# Reshaping a nanobody against a Roadblock/LAMTOR2 protein

The target is a Roadblock/LAMTOR2 domain-containing protein from unclassified Deltaproteobacteria, possibly just one domain of it: MFQEILQKISTHVDGVMGCMLLDHDSVPISQIFPNVDEESITMMAVEVTNLLASLKKRNALEEMGQVEEFMLTTERLTALCRIVGGEYILLLALAPNADIERGRTMLRLMSPWIEKIL

The starting binder is a nanobody of 121 residues: QVQLVESGGGSVQAGGSLRLSCAASGVLGSNYLLGWFRQAPGKQREFVAAIFADGTSRYYADSVKGRFTITRDNAKNTMYLQMDSLKPEDTAVYYCNAVDFDSISDDNQYWGQGTQVTVSS

Here is the predicted structure of the unmutated complex.
Amino acid sequence: MFQEILQKISTHVDGVMGCMLLDHDSVPISQIFPNVDEESITMMAVEVTNLLASLKKRNALEEMGQVEEFMLTTERLTALCRIVGGEYILLLALAPNADIERGRTMLRLMSPWIEKIL
Amino acid sequence: QVQLVESGGGSVQAGGSLRLSCAASGVLGSNYLLGWFRQAPGKQREFVAAIFADGTSRYYADSVKGRFTITRDNAKNTMYLQMDSLKPEDTAVYYCNAVDFDSISDDNQYWGQGTQVTVSS
């Protein structure tokens, strides 16, 4: 099921370089990489997970509630990240000319679906 | 705009069967995901079953595997949930859902009004 959901996201958002569903240890539950080098996207996913682990250790953020989403933009891609079910990561890697807001909306709308299945 | 209408809910004894229907009025895109969810009193809405537009990929929650069957009739624009060997734990309001991947708006998901299923012991 997850592979097909990631495929639907990837074909209905322009400029997708990769889409991943990760557990809290950065282990892919499912992933897809349309026409790109998956190693770069996988390295980004590891860095995203490390960043989340670091943020969870900071006392100041504990009172602000759980992280729901964040975005990391580099010269070569944007990683859109949404936390699903408290500890899973839905990651969408986009090319520089992609429609970021459509990608962000798609992750927001699909997250409740994914959460109820996990 | 699409409207989803559930039917087929009701009361049944444990071990009985019901068939839920979800009819879509309006136009869905060519790429959509149909699903059934349920909400028991005092619980969060939970996943029951889903079917992708191509009809070849069907998924079930572990609690209903082997008892429930999701099917789709493209000609009637209707999805069905056959519920067999019903248990009191299946008592809930059942909602159908559609995700239209061709939609470019925040309203790419549609929910029905819900239909009550009550299973008595």
């Amino acid at each position: 099921m997850f592979q097909e959901i990631l495929q639907k996201i990837s074909t209905h958002v322009d400029g997708v370089m990769g889409c991943m569903l990760l557990d809290h240890d950065s282990v892919p539950i499912s992933q897809i990489f349309p026409n790109v080098d998956e190693e770069s996207i996988t390295m980004m996913a590891v860095e995203v997970t490390n960043l989340l682990a670091s943020l969870k250790k900071r006392n100041a953020l504990e009172e602000m509630g759980q992280v729901e989403e964040f975005m990391l933009t580099t010269e070569r891609l944007t990683a859109l990240c949404r936390i699903v079910g408290g500890e899973y990561i839905l990651l969408l890697a986009l090319a520089p000319n992609a429609d970021i807001e459509r990608g962000r909306t798609m992750l927001r709308l699909m997250s409740p679906w994914i959460e109820k299945i996990l | 705009q699409v409207q989803l209408v559930e039917s087929g809910g009701g009361s049944v004894q444990a071990g009985g069967s019901l068939r839920l229907s979800c009819a879509a009025s309006g136009v869905l895109g060519s790429n959509y995901l149909l699903g059934w969810f349920r909400q028991a009193p005092g619980k969060q809405r939970e996943f029951v079953a889903a079917i992708f537009a191509d009809g070849t990929s069907r998924y079930y929650a572990d609690s209903v595997k082997g008892r429930f069957t999701i099917t789709r009739d493209n000609a009637k624009n209707t999805m069905y949930l056959q519920m067999d060997s019903l248990k009191p734990e299946d008592t809930a309001v059942y909602y159908c859902n559609a995700v239209d991947f061709d939609s470019i708006s925040d309203d790419n998901q549609y929910w029905g009004q819900g239909t009550q299923v009550t299973v008595s012991s």

The site is largely helical. Near the target's N-terminus it includes Met1, Glu4, Lys8 and His12, and toward the C-terminus it runs from Arg102 to Ile117, taking in Met106, Leu109, Met110 and Trp113. The nanobody meets it with all three CDR loops and the framework residues Phe37 and Phe47.

Every structure and every change in binding here is computed, and none is confirmed by measurement. Numbering is sequential along each chain and follows no antibody scheme. All substitutions are in the binder, and each mutant is built from and compared with the current lead, which at first is the starting design.

## 1. Is the binder predicted to bind better with glutamate in place of Ser57?

No, worse. Ser57 in CDR2 hydrogen-bonds to the target's Glu4. Glutamate would replace that small hydroxyl with a negative charge beside another negative charge, so repulsion is a plausible cause. The mutant has no reliable modelled pose in which to check this, and the serine stays.

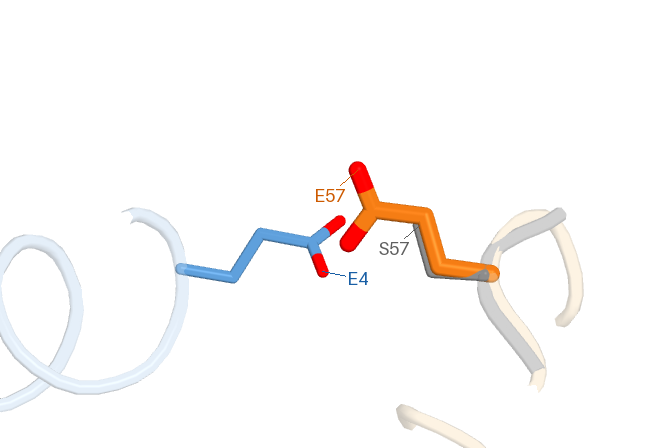
Glutamate in place of Ser57, overlaid on the lead's pose near target Glu4, with the old side chain gray, the new one orange and target residues blue. These views use one predicted model apiece and draw its polar contacts as dashes; only those that persist from model to model count as bonds in the text.

## 2. Would isoleucine in place of Ala50, leucine in place of Tyr59 and threonine in place of Phe101 be a step backward?

Yes, predicted binding worsens greatly. In the lead, Ala50 touches the target's Trp113, and Tyr59 hydrogen-bonds to its Glu4 and Met1 backbone. Phe101 in CDR3 lies against target Lys8, His12, Met106 and Met110. Leucine lacks the tyrosine's hydroxyl, and threonine is far smaller than phenylalanine, but the mutant's placement is uncertain and the blame cannot be divided.

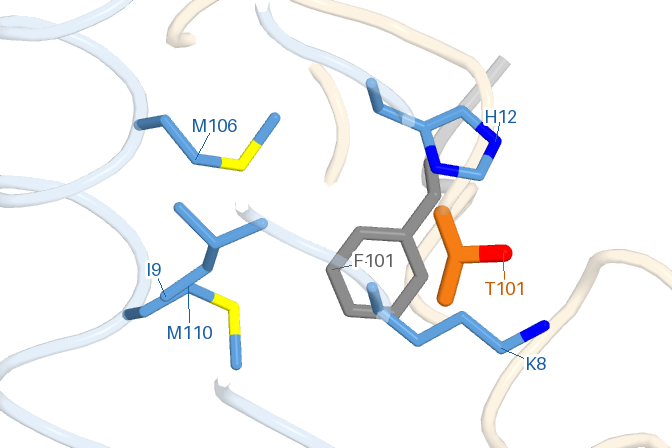
Threonine in place of Phe101, overlaid on the lead's pose among target Lys8, Ile9, His12, Met106 and Met110.

## 3. With leucine in place of Phe52 and tryptophan in place of Phe101, is the mutant expected to bind less or more avidly?

Much less avidly. Phe52 in CDR2 rests on the target's Glu4 and Lys8, while Phe101 spans both parts of the site. Leucine offers less surface at the first position, and tryptophan needs more room at the second. Either could spoil the fit, and no dependable pose emerges to tell them apart.

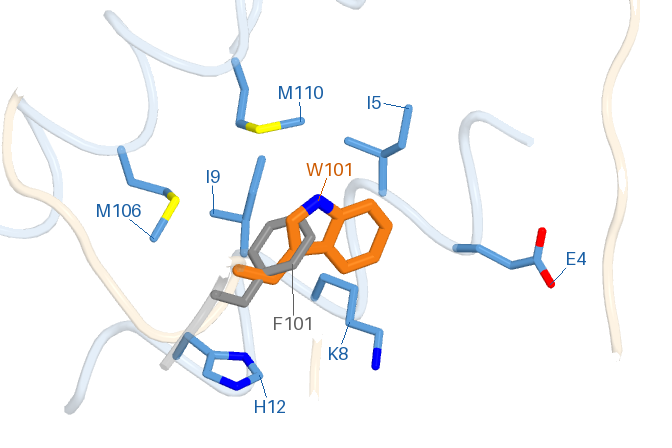
Tryptophan in place of Phe101, superimposed on the lead's pose near target Ile5, Lys8, His12, Met106 and Met110.

## 4. Is tyrosine in place of Phe52 expected to increase affinity?

No; a large decrease is expected. The only addition is a hydroxyl on the ring that lies against target Glu4 and Lys8, yet the mutant cannot be placed with confidence. A polar group at the ring's tip may be poorly accommodated, though the contacts do not establish that.

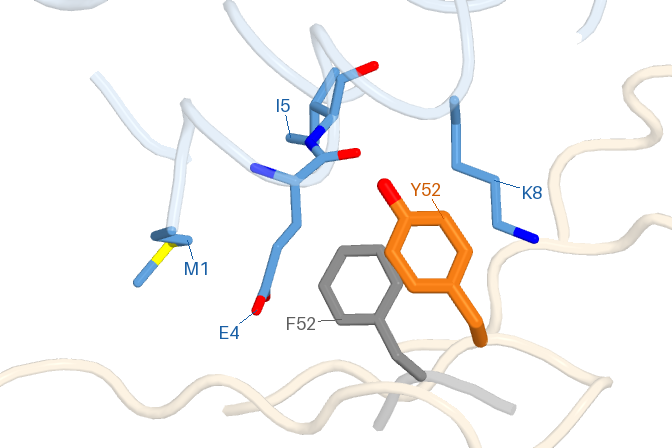
Tyrosine in place of Phe52, with target Met1, Glu4, Ile5 and Lys8.

## 5. How would tyrosine in place of Leu33 and threonine in place of Phe101 affect predicted binding?

Very negatively, most likely. Leu33 in CDR1 sits against the target's Trp113, where a tyrosine might be crowded. Threonine again removes the ring at 101, which could be enough to explain the loss. The modelled complex is too uncertain to judge the tyrosine separately.

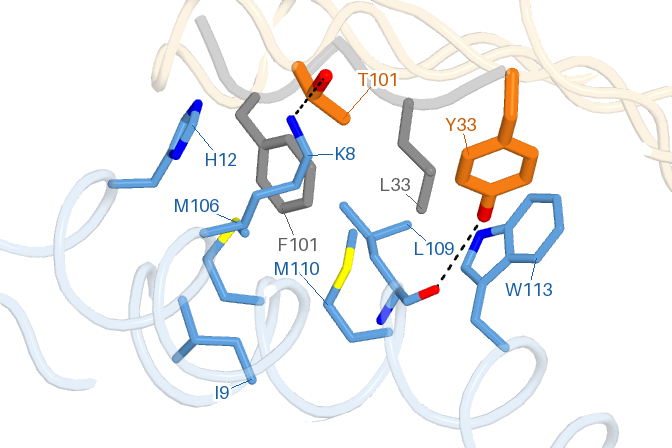
Tyrosine in place of Leu33 and threonine in place of Phe101, with target Lys8, His12, Met106, Met110 and Trp113.

## 6. Does modelled binding improve with threonine in place of Ala50, aspartate in place of Ser103 and leucine in place of Ile104?

No, it is far worse. In CDR3, Ser103 only grazes the target's Arg102, while Ile104 leans on it. Aspartate might seem a good partner for that arginine, but no trustworthy pose results. As in mutant 2, a branched residue replaces Ala50 beside target Trp113, so space there may be tight, although neither mutant tests this alone.

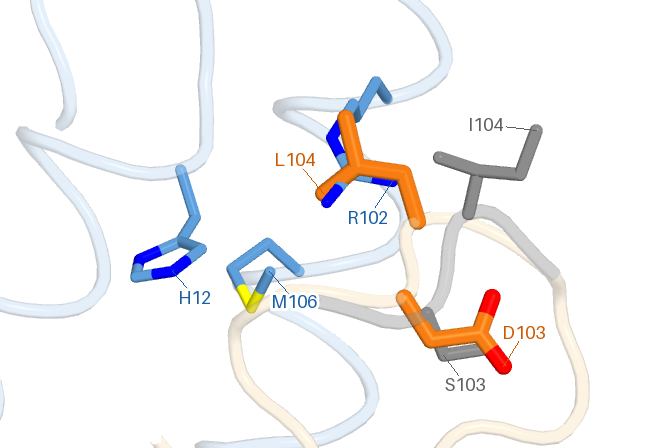
Aspartate in place of Ser103 and leucine in place of Ile104, overlaid on the lead's pose near target His12, Arg102 and Met106.

## 7. Would asparagine in place of Phe52 and aspartate in place of Phe101 set the binder back?

Yes, predicted binding falls sharply, and the pose is unresolved. Both rings that flank the target's Lys8 give way to short polar side chains. Aspartate could in principle pair with that lysine, but it probably makes a poor neighbour for target Met106 and Met110.

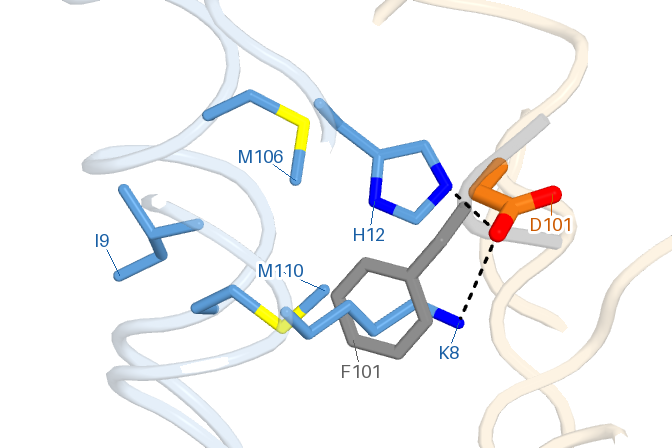
Aspartate in place of Phe101, with target Lys8, Ile9, His12, Met106 and Met110.

## 8. With histidine in place of Asn31, isoleucine in place of Leu34 and methionine in place of Phe101, is predicted binding less or more avid?

Far less avid. Asn31 in CDR1 hydrogen-bonds to the target's Lys8 and touches its His12, whereas Leu34 has no lasting contact. Methionine keeps position 101 hydrophobic but lacks a flat, rigid ring. That may matter, but the other substitutions and an unreliable pose leave the cause open.

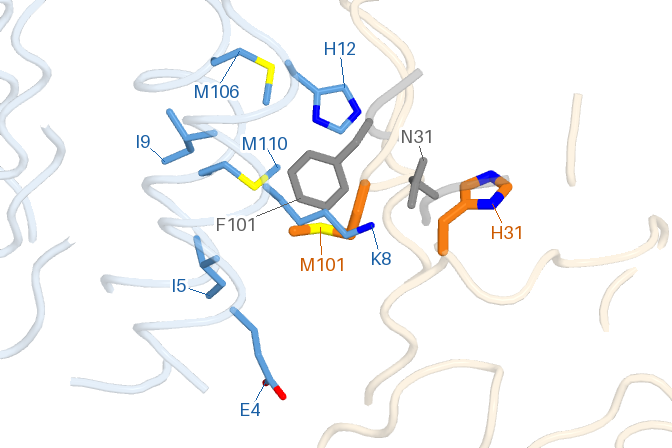
Histidine in place of Asn31 and methionine in place of Phe101, with target Lys8, His12, Met106 and Met110.

## 9. Should affinity rise with aspartate in place of Asn31, lysine in place of Val99 and glutamate in place of Gln109?

No; a decrease is expected. In CDR3, Val99 touches the target's Trp113, and Gln109 hydrogen-bonds to the backbone of target Leu109. Aspartate could suit target Lys8, but lysine brings a charge to a hydrophobic patch, and glutamate gives up glutamine's hydrogen-bond donor. With no firm pose, these explanations remain inferences.

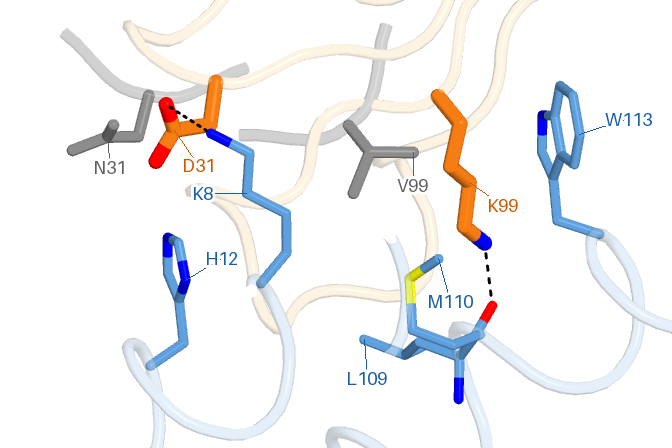
Aspartate in place of Asn31 and lysine in place of Val99, with target Lys8, His12, Leu109, Met110 and Trp113.

## 10. What is the predicted impact of isoleucine in place of Asn97 and tryptophan in place of Phe101?

Strongly negative, most likely. Asn97, at the base of CDR3, hydrogen-bonds to the target's Trp113, which an isoleucine side chain cannot do. The mutant has no convincing placement, but it shares the bulky tryptophan with mutant 3, which casts suspicion on position 101.

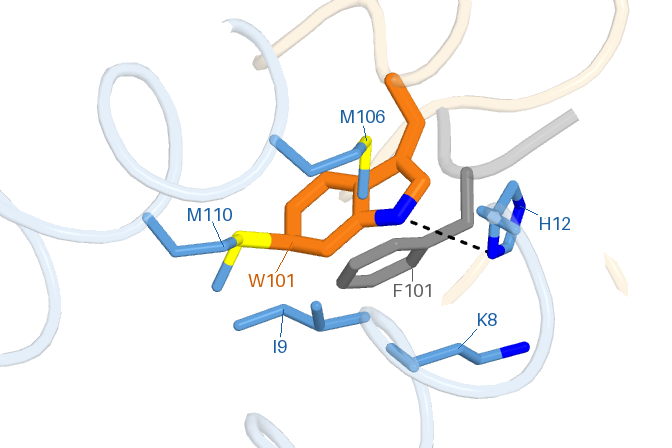
Tryptophan in place of Phe101, with target Lys8, Ile9, His12, Met106 and Met110.

## 11. Is the binder computed to bind better with tyrosine in place of Phe101?

No, worse. This mutant isolates position 101, and even an added hydroxyl leaves the pose in doubt. The phenylalanine's space between target Lys8, His12, Met106 and Met110 appears to be selective for both shape and nonpolar character.

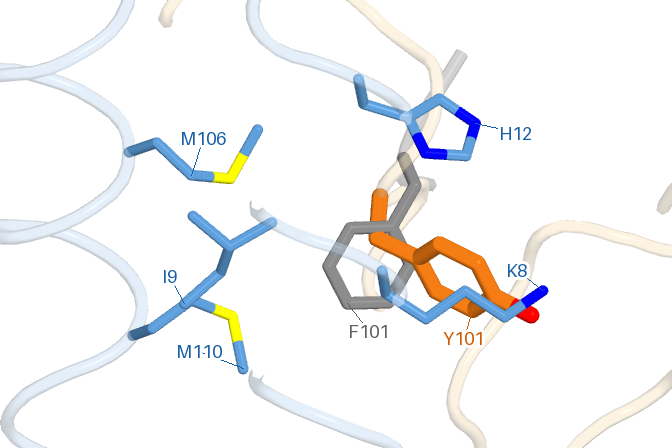
Tyrosine in place of Phe101, overlaid on the lead's pose among target Lys8, Ile9, His12, Met106 and Met110.

## 12. Would tyrosine in place of Phe52, histidine in place of Tyr59 and glutamine in place of Phe101 be a step backward?

Yes, modelled binding worsens greatly, with no settled pose. Tyrosine at 52 already fares badly alone. The shorter histidine may not reach Tyr59's partners, target Met1 and Glu4, and glutamine puts a polar group where Phe101 meets the target's methionines.

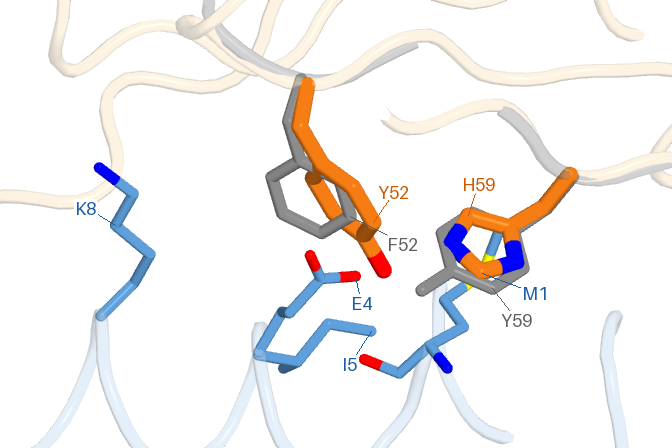
Tyrosine in place of Phe52 and histidine in place of Tyr59, superimposed on the lead's pose near target Met1, Glu4, Ile5 and Lys8.

## 13. With isoleucine in place of Asp106, is the mutant predicted to bind less or more avidly?

Less avidly. Asp106 in CDR3 forms a salt bridge with the target's Arg108. Isoleucine cannot pair with that charge, which probably accounts for the decline, although the new pose is uncertain. The starting design remains the current lead.

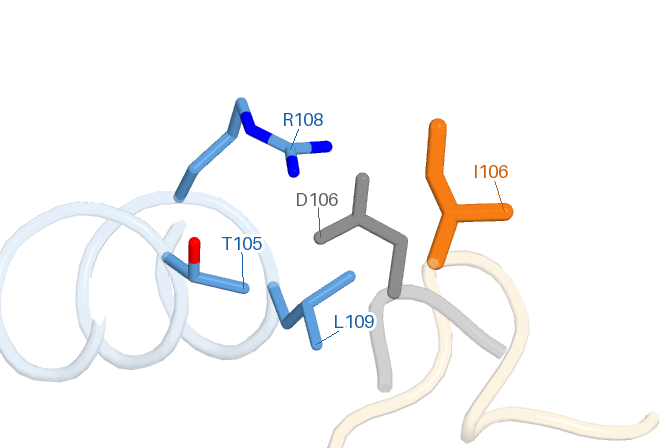
Isoleucine in place of Asp106, with target Thr105, Arg108 and Leu109.

## 14. Is phenylalanine in place of Val99 expected to increase affinity?

Yes, an increase is expected. Valine reaches only the target's Trp113, whereas phenylalanine also covers its Leu109 and Met110. Nearby, binder Ile104 gains contact with target Thr105 and Met106. The larger ring seems to fill a hydrophobic space that valine leaves partly empty. This mutant becomes the current lead.

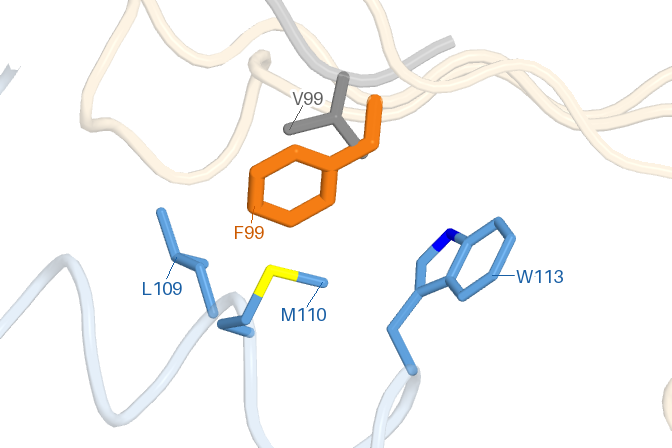
Phenylalanine in place of Val99, with target Leu109, Met110 and Trp113.

## 15. How would you describe the predicted impact of leucine in place of Phe99 and proline in place of Asn108?

Very negative, most likely. Leucine may cover target Leu109, Met110 and Trp113 less fully than the ring does. Proline replaces a residue that touches target Leu109, and its constrained backbone could distort CDR3. No credible pose separates these possibilities, and the lead keeps Phe99.

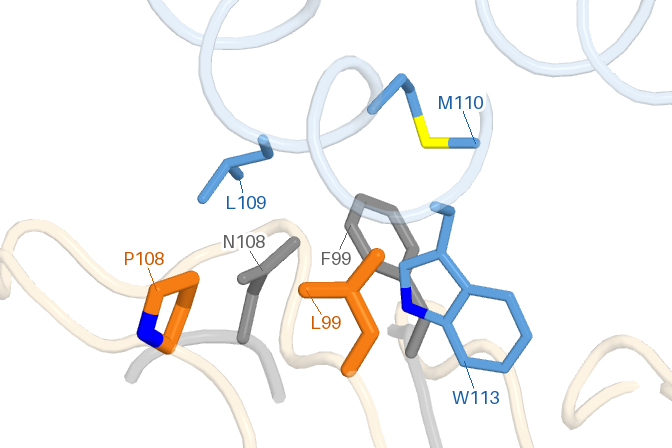
Leucine in place of Phe99 and proline in place of Asn108, with target Leu109, Met110 and Trp113.

## 16. Does predicted binding improve with aspartate in place of Asn31 and asparagine in place of Ser103?

Yes, it is better. The hydrogen bond from position 31 to the target's Lys8 becomes a salt bridge, and the aspartate adds a hydrogen bond to target His12 while still resting against it. Position 103 has no consistent contact before or after. The contacts point to aspartate, although it is not tested alone, and suggest that mutant 9 suffers from its other substitutions. Both changes enter the current lead.

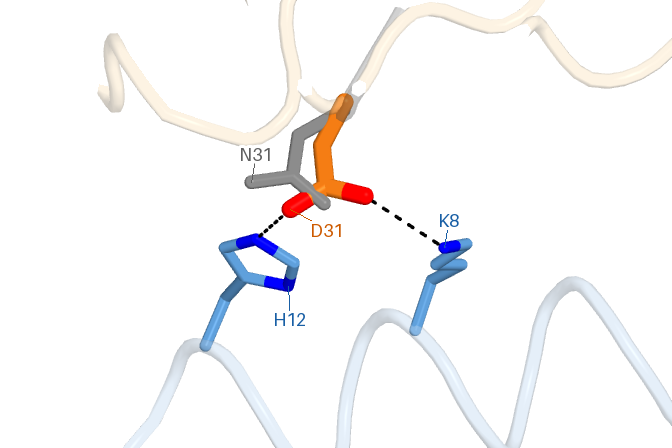
Aspartate in place of Asn31, with target Lys8 and His12.

## 17. Would tryptophan in place of Phe52, aspartate in place of Ser105 and glutamate in place of Gln109 be a step backward?

Yes, predicted binding worsens greatly. Phe52 in the lead touches target Glu4, Ile5 and Lys8, but tryptophan here keeps only Lys8. Position 105 merely brushes target Leu109 either way. Glu109 gains a salt bridge to target Lys116, and binder Trp111 also meets that lysine. However, binder Phe47 loses target Trp113, and binder Ile104 loses target Met106. The new charge pair apparently fails to offset the lost packing, and no single substitution can be blamed.

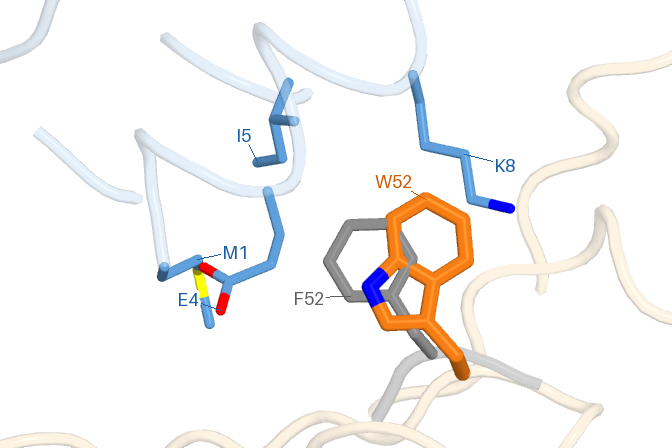
Tryptophan in place of Phe52, with target Met1, Glu4, Ile5 and Lys8.

## 18. With isoleucine in place of Asp54, asparagine in place of Tyr59 and tyrosine in place of Phe99, is modelled binding less or more avid?

Less avid. Position 54 in CDR2 hardly reaches the target's Lys8 in either form. Asn59 still touches target Met1 but lacks the tyrosine's hydrogen bond to target Glu4. Tyr99 keeps the ring's contacts and adds a hydrogen bond to the backbone of target Met110. Binder Phe52 and Asn97 also gain packing, on target Met1 and Trp113 respectively. The contacts do not clearly explain the decline, and the lead is unchanged.

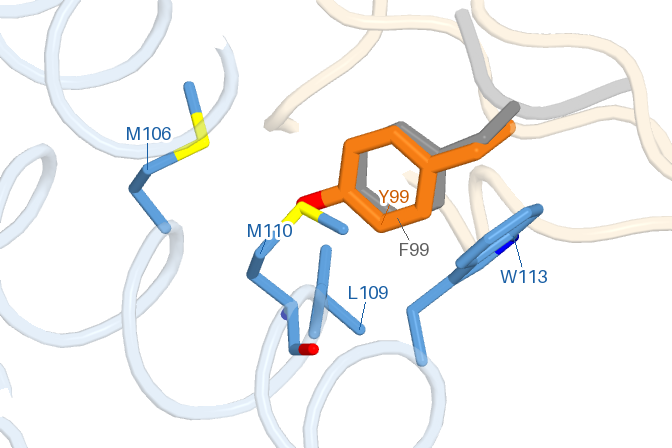
Tyrosine in place of Phe99, with target Met106, Leu109, Met110 and Trp113.

## 19. Is affinity expected to increase with tryptophan in place of Phe52, isoleucine in place of Asn97 and arginine in place of Asp102?

Yes, an increase is expected. This time Trp52 keeps contact with target Glu4, Ile5 and Lys8. Ile97 trades a hydrogen bond to target Trp113 for nonpolar packing, while binder Gln109 gains a hydrogen bond to that tryptophan. The binder's new Arg102 gives up the aspartate's hydrogen bond to target His12 and only skims that histidine and the target's own Arg102.

Elsewhere, the backbone of binder Ser30 bonds to target Lys8, and Tyr59 gains target Ile117 but loses its bond to target Glu4. Binder Phe37 and Phe47 lose target Lys116 and Trp113, respectively. Trp52 and Ile97 each appear in earlier mutants that fare badly, so their value may depend on the surrounding residues. The credit belongs to the combination, and all three are kept.

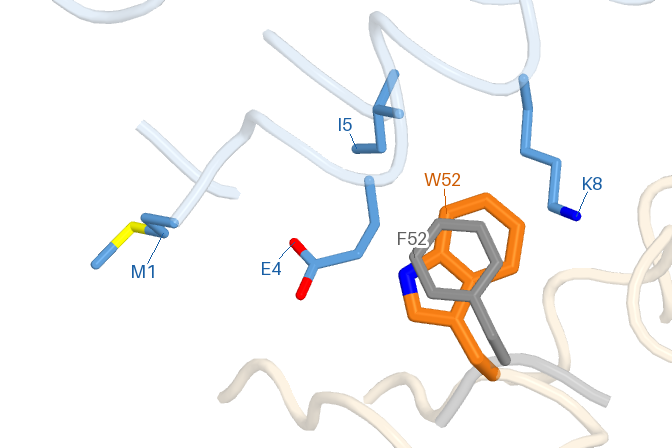
Tryptophan in place of Phe52, with target Met1, Glu4, Ile5 and Lys8.

## The resulting design

Mutant 19 is the best overall, with a confidently modelled interface and far better predicted binding than the start. It carries the new residues Asp31, Trp52, Ile97, Phe99, Arg102 and Asn103.

Its sequence is: QVQLVESGGGSVQAGGSLRLSCAASGVLGSDYLLGWFRQAPGKQREFVAAIWADGTSRYYADSVKGRFTITRDNAKNTMYLQMDSLKPEDTAVYYCIAFDFRNISDDNQYWGQGTQVTVSS

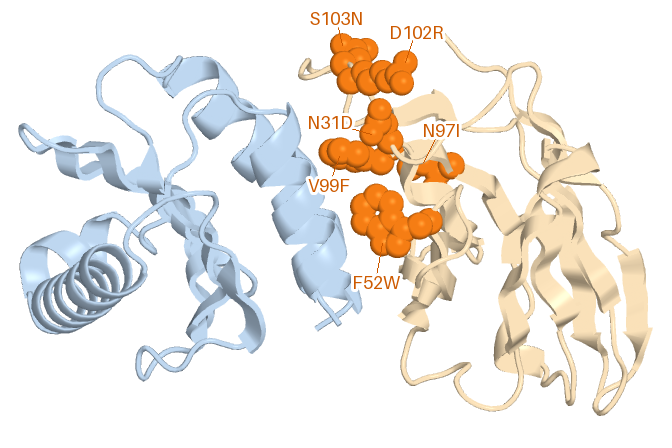
The final complex, with the target pale blue, the binder pale orange and the side chains that differ from the start as orange spheres.

## What does this target want from a binder?

The predictions favor a hydrophobic center built on two CDR3 phenylalanines. Phe99 covers the target's Leu109, Met110 and Trp113, and Phe101 sits among its Lys8, His12, Met106 and Met110. Binder Leu33, Phe37 and Ile97 surround target Trp113, while Ile104 extends the packing toward target Thr105 and Met106. Against target Glu4, Ile5 and Lys8, position 52 takes phenylalanine or, in the final combination, tryptophan.

Around this center, the predictions favor matched polar partners: Asp31 for target Lys8 and His12, Asp106 for target Arg108, Ser57 for target Glu4, and Tyr59 for the backbone of target Met1.

They most clearly disfavor tyrosine at 52 or 101, glutamate at 57 and isoleucine at 106, each of which does worse on its own. Every mutant that replaces Phe101 loses ground. So does every mutant that replaces Ala50 or Tyr59 or puts glutamate at 109, though these changes always come with others. An extra salt bridge or hydrogen bond does not guarantee better predicted binding, so it should be weighed against the packing around it.